# Tuning a minibinder for a DUF4157 protein

The target is a DUF4157 domain-containing protein from Idiomarinaceae.

Target sequence: MGDKIDWNPQEGLITSDGSQSPATGLIHEIIHVLVNEAGVPNEQQDQTTILKENAVNSQTGEGTRRDHNDGTVETVSGPTCRSTEDGGEVCG

Starting minibinder, 71 residues: MLEKFKRLATQGLKKAGFSDKQIKEMVRVIDEMANRPSKKMYKKYGVKPKMPLRVRLIELLIQLMKIAAAQ

A model of the two together, with the target as the first chain:
Amino acid sequence: MGDKIDWNPQEGLITSDGSQSPATGLIHEIIHVLVNEAGVPNEQQDQTTILKENAVNSQTGEGTRRDHNDGTVETVSGPTCRSTEDGGEVCG
Amino acid sequence: MLEKFKRLATQGLKKAGFSDKQIKEMVRVIDEMANRPSKKMYKKYGVKPKMPLRVRLIELLIQLMKIAAAQ
Repeated sequence: MGDKIDWNPQEGLITSDGSQSPATGLIHEIIHVLVNEAGVPNEQQDQTTILKENAVNSQTGEGTRRDHNDGTVETVSGPTCRSTEDGGEVCG
Repeated sequence: MLEKFKRLATQGLKKAGFSDKQIKEMVRVIDEMANRPSKKMYKKYGVKPKMPLRVRLIELLIQLMKIAAAQ
């Protein structure tokens, strides 16, 4: 359970302040596993994962999430692609 | 933490369609960053040296995927 990564390399997210590539989604899942391994209670794991993920995303220039419900799935061309504000797509 | 990080990264990279050769090289670079980081590595991958190891490895993985996808 905690060691399994459920991730789609063509699914990015549109968030409240930007967009995230599928690569960021992989990072989210890895952080979630590490947070669980550290013993964070189940009811806190989603938000703890988001907080740690946001620290990375703010440094890489991708969008951040307010909480686990912040994000609308979008299909992108590849695992390093994300949408831009003008309706285009930037890839890595 | 390093060994689990490498295992999880390998799972995701395989799912993303990177070749075994690409993944082996990415894991080697991850290991090098964790154990023998250099100024050249920090500059090449845009990783900030004063961040915790977890953060540096996560940033590195993102950059490695971007580099490999451009190939």

Every structure and outcome here reflects a computational prediction of the interface, and none comes from a laboratory measurement.

## Along the binder's fourth helix

Step 1. What happens with histidine in place of Ile62 and arginine in place of Lys66?

Result: Computed binding goes up, and this variant becomes the current lead. Ile62 touched the target's Ile27, whereas histidine meets its Thr60 and hydrogen-bonds to its Glu62. Arginine keeps lysine's contacts with target Thr80 and Gly92, adding a salt bridge to Glu62 and a hydrogen bond to the Thr60 backbone. These polar links may outweigh the nearby positive charge of target Arg82, though neither mutation can be credited alone.

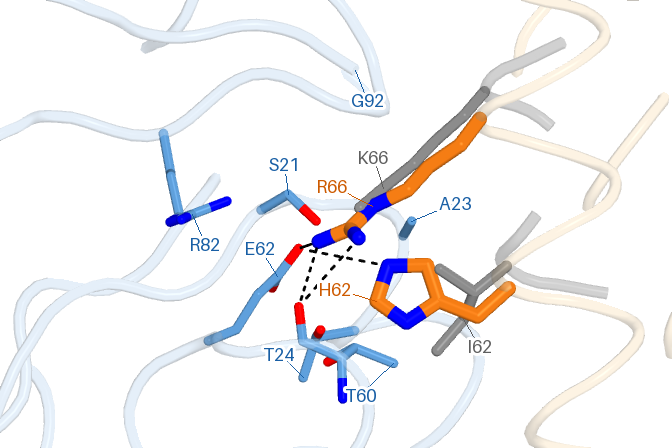
His62 and Arg66 (orange) replace the old side chains (gray) near target Thr60, Glu62, Arg82 and Gly92 (blue). Each close-up shows one of several predicted models, with close polar atoms joined by dashes; the text follows the consensus of the predictions, so the two can differ.

Step 2. What about asparagine in place of Ile58 and methionine in place of Gln63?

Result: The pair is probably inferior by the score, so the lead stands. Ile58 nestled against target Ile27, Ile31 and Val56, while Gln63 only grazed Thr60. Neither replacement holds a consistent contact, and the binder sits differently. A polar amide may suit that greasy patch poorly.

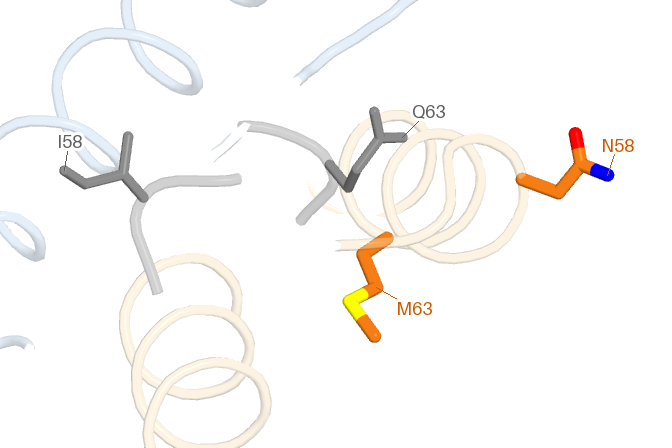
Asn58 and Met63, with the old binder overlaid on the new pose.

Step 3. How does isoleucine fare in place of Arg54?

Result: It is predicted to boost binding greatly and joins the current lead. Arginine had no lasting partner, but isoleucine rests against target Leu34 and Lys52. The binder's Met1, Lys4 and Phe5 also reach Leu34, although its Leu61 leaves target Ile27. An uncharged, branched side chain plausibly helps a hydrophobic cluster close around Leu34.

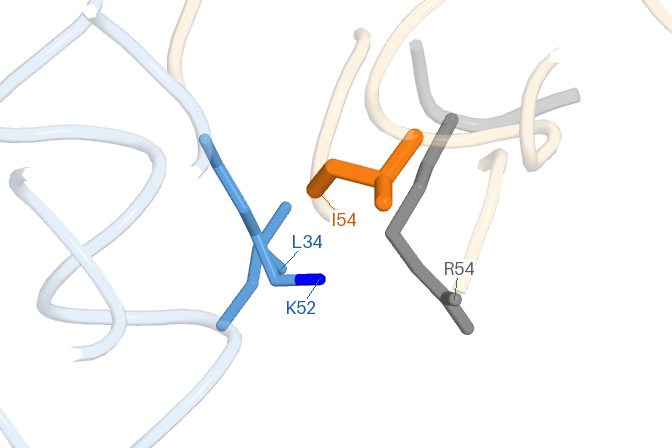
Isoleucine in place of Arg54, beside target Leu34 and Lys52.

Step 4. What does threonine do in place of Glu59?

Result: It is predicted to be harmless but no improvement, and is not kept. Glutamate lay against target Val56 and Gln59. Threonine gives up Val56 and hydrogen-bonds to Gln59, as does the backbone of binder Lys48, apparently an even trade.

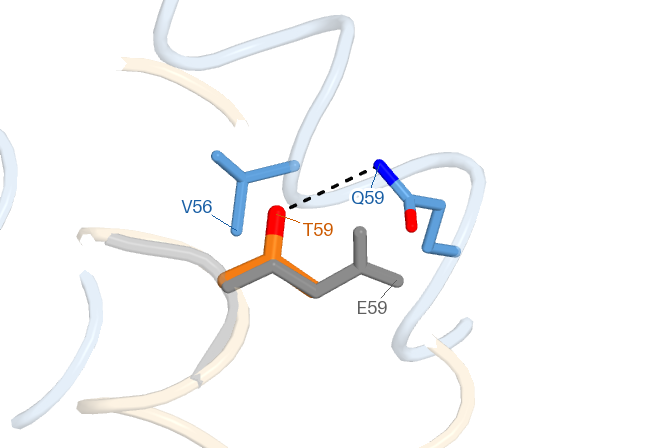
Threonine in place of Glu59, beside target Val56 and Gln59.

## Around the first helix and its neighboring loop

Step 5. What follows from valine in place of Leu8 and lysine in place of Ala9?

Result: Computed binding goes down sharply, and both are dropped. Leu8 sat among target Asp3, Ile5, Ile30, Val33 and Leu34, with Ala9 just brushing Ile30. The variant cannot be placed reliably on the target, so its contacts are unknown. Either the shorter valine or the new charge near Ile30 could be responsible.

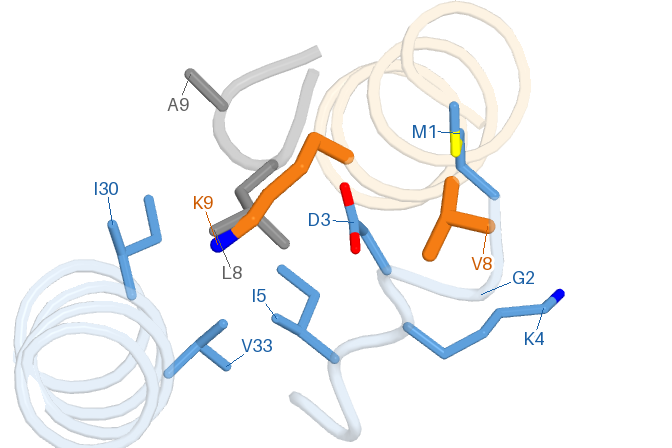
Val8 and Lys9, overlaid on the earlier pose near target Asp3, Ile5, Ile30 and Val33.

Step 6. And histidine in place of Leu8, on its own?

Result: This is predicted to be very harmful, so leucine stays. Histidine retains most of leucine's neighbors and even hydrogen-bonds to the target's Asp3 backbone, but both it and binder Phe5 lose target Leu34. The bond probably cannot repay the cost of burying a polar ring among hydrophobic residues.

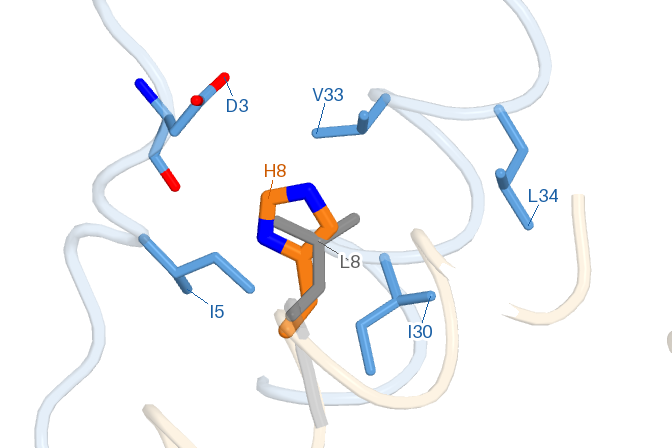
Histidine in place of Leu8, among target Asp3, Ile5, Ile30, Val33 and Leu34.

Step 7. What is the effect of alanine in place of Phe18?

Result: It is predicted to destabilize the complex severely and is set aside. From its loop, the phenyl ring leaned on target Pro79, a contact alanine cannot sustain. Binder Lys4 and Ala16 also lose contacts, while Leu61 and Met65 gain some. Aromatic rings pair well with proline, so Phe18 may anchor this edge.

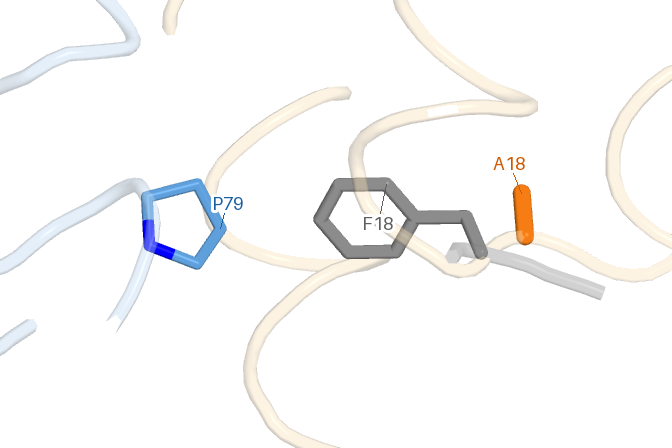
Alanine in place of Phe18, near target Pro79.

Step 8. What about glutamate in place of Gln11, with lysine in place of Arg66 on the fourth helix?

Result: The variant is far inferior by the score, leaving the lead unchanged. Gln11 hydrogen-bonded to the target backbone at Asp3 and Ile5; glutamate, lacking the amide's hydrogen donor, keeps only the Ile5 bond. Lysine forfeits arginine's salt bridge to target Glu62 and its backbone bonds to Thr60 and Gly92. Either loss could explain the drop.

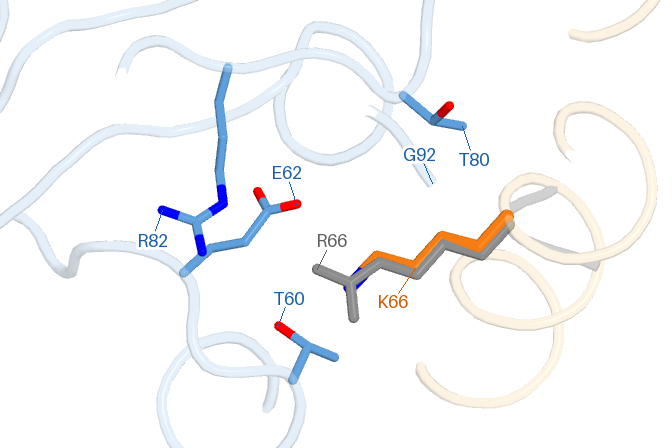
Lysine in place of Arg66, near target Thr60, Glu62, Thr80 and Gly92.

Step 9. How does phenylalanine do in place of Lys15?

Result: It is predicted to diminish binding greatly, and lysine remains. Both side chains touch target Trp7, but the ring cannot reproduce lysine's hydrogen bond to that residue's backbone. Binder Met1, Lys4 and Phe5 also leave target Leu34, suggesting a disturbance along the helix.

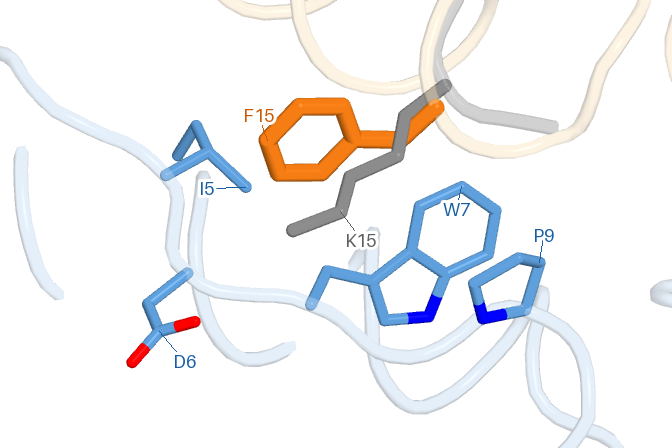
Phenylalanine in place of Lys15, near target Trp7 and Pro9.

## Across both contact helices

Step 10. What happens with alanine in place of Ile58?

Result: Computed binding goes up substantially, making this the current lead. Alanine still touches target Ile27 and Ile31 but releases Val56. Along the fourth helix, Ile54 now reaches target Ile31, Val55 reaches Lys52, and His62 reaches Thr24. A small side chain may let the helix settle closer while, unlike the earlier asparagine, keeping the patch nonpolar.

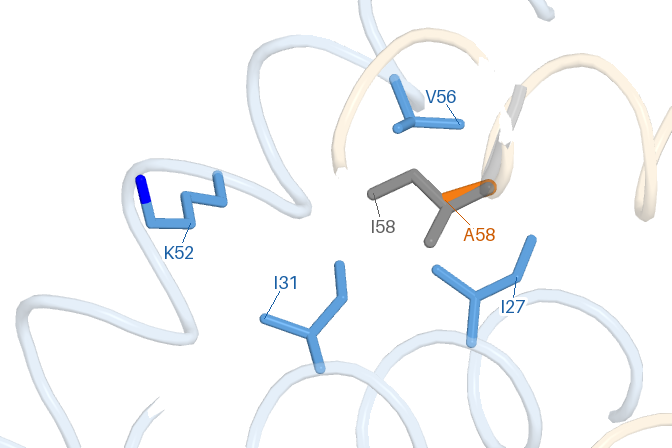
Alanine in place of Ile58, near target Ile27, Ile31, Lys52 and Val56.

Step 11. What does lysine do in place of Arg7?

Result: Computed binding is essentially unchanged, and the lead stands. Neither side chain engages the target consistently from this first-helix position, and the positive charge is preserved.

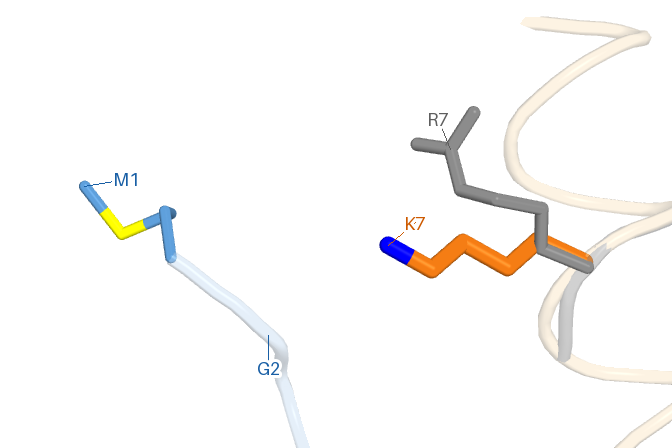
Lysine in place of Arg7, near target Met1 and Gly2.

Step 12. How does threonine fare in place of Glu59, now alongside Ala58?

Result: It is again level by the score and is not carried forward. As before, threonine exchanges contact with target Val56 for a hydrogen bond to target Gln59.

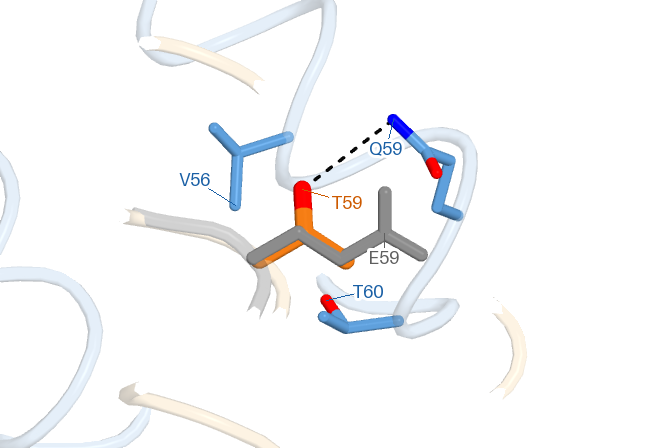
Threonine in place of Glu59, near target Val56, Gln59 and Thr60.

Step 13. What about leucines in place of both Arg66 and Ala69?

Result: The pair is predicted to be harmful and is dropped. Near the fourth helix's end, Leu69 meets target Pro79 and Thr80, where alanine only skimmed Thr80. Leu66 still touches Thr80 and Gly92 but cannot form arginine's salt bridge or hydrogen bonds. The added hydrophobic contact seems insufficient to compensate.

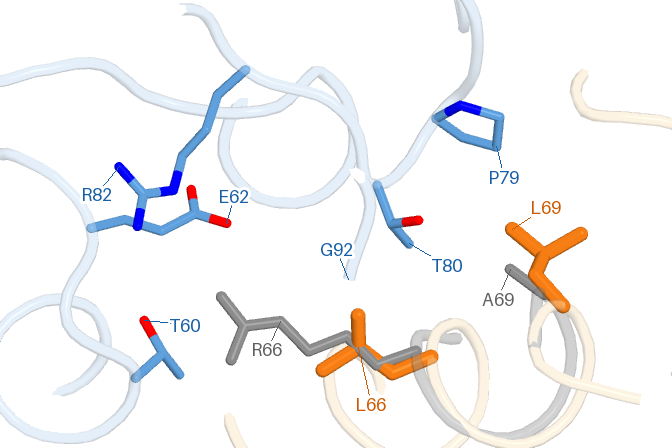
Leucines in place of Arg66 and Ala69, near target Glu62, Pro79, Thr80 and Gly92.

Step 14. What follows from tryptophan in place of Arg7?

Result: The mutation is predicted to be neutral, so arginine stays. The ring gains contact with target Asp3, while binder Gln11 loses its hold on target Ile5. These changes may roughly cancel.

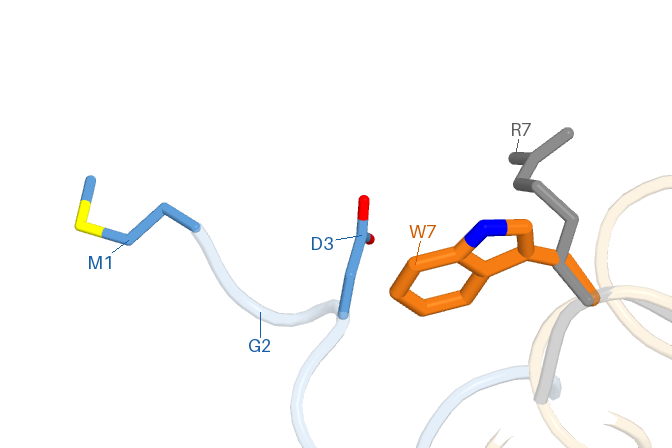
Tryptophan in place of Arg7, beside target Met1, Gly2 and Asp3.

Step 15. And tryptophan in place of Lys15?

Result: Computed binding goes down, and the lead holds. In the current lead, lysine lies along target Trp7 and Pro9, while tryptophan touches only Trp7. Together with the phenylalanine result, this suggests that a flexible, charged chain fits here better than a rigid ring.

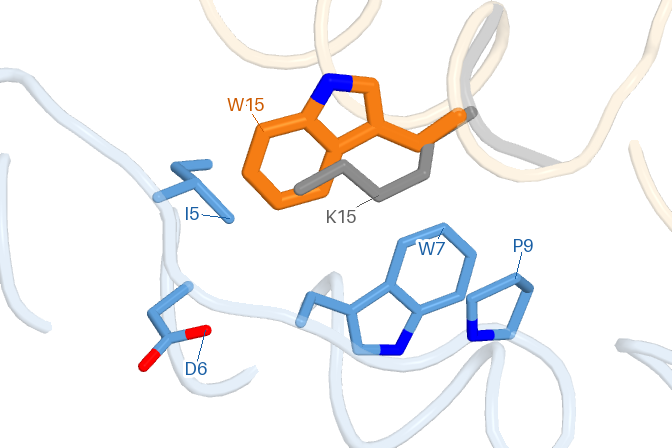
Tryptophan in place of Lys15, near target Trp7 and Pro9.

Step 16. What is the effect of tryptophan in place of Arg66?

Result: It is predicted to destabilize the complex greatly and is not kept. The ring spreads over target Thr80, Cys91 and Gly92, but the Glu62 salt bridge and the backbone bonds to Thr60 and Gly92 disappear. As a lone mutation, it gives the clearest sign that arginine's polar links matter.

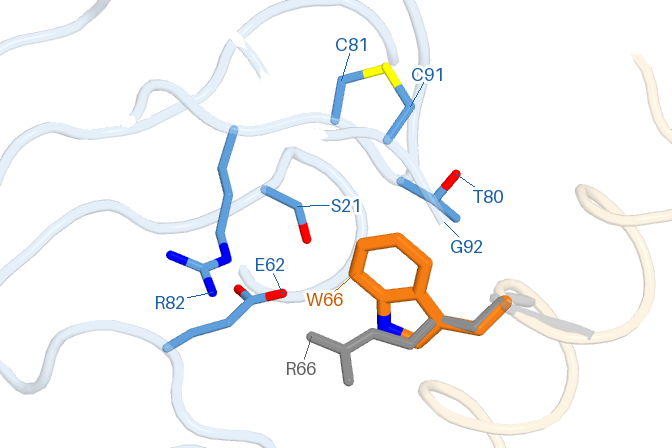
Tryptophan in place of Arg66, near target Glu62, Thr80, Cys91 and Gly92.

Step 17. How does tyrosine fare in place of Val55?

Result: It is far inferior by the score, so valine stays. Tyrosine keeps valine's contact with target Lys52 and adds target Ala55. However, binder Ile54 loses Ile31 and Lys52, and binder Phe5 loses Leu34. The bulky ring may wedge its neighbors away from the target.

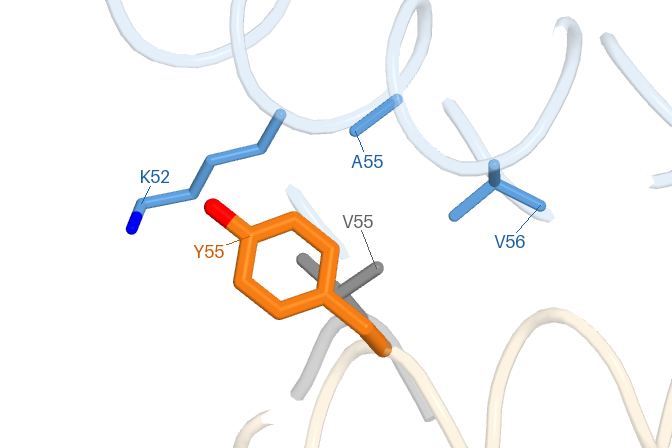
Tyrosine in place of Val55, beside target Lys52, Ala55 and Val56.

## The whole interface

The best design carries Ile54, Ala58, His62 and Arg66. It is far superior to the start by the score, and its interface is predicted with confidence.

Final sequence: MLEKFKRLATQGLKKAGFSDKQIKEMVRVIDEMANRPSKKMYKKYGVKPKMPLIVRLAELLHQLMRIAAAQ

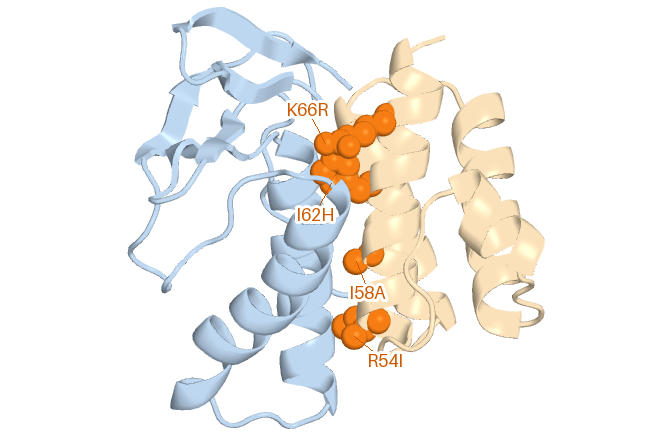
The final complex, with the target pale blue, the binder pale orange and side chains that differ from the start as orange spheres.

Against the target's hydrophobic stretch from Ile27 to Leu34, the predictions favor nonpolar binder side chains of fitting size: leucine at 8, isoleucine at 54 and a small alanine at 58, with a compact valine nearby at 55. They also favor phenylalanine at 18 against target Pro79, and lysine at 15 along target Trp7.

At the polar edges, the preferred binder has arginine at 66 and histidine at 62 engaging target Glu62, and glutamine at 11 bonding to the target backbone, although the evidence for 62 and 11 comes only from paired mutations. Binder positions 7 and 59 tolerate the replacements tried. The predictions argue against putting polar groups into the hydrophobic patch, trimming Phe18, or placing bulky aromatic rings at 15, 55 or 66.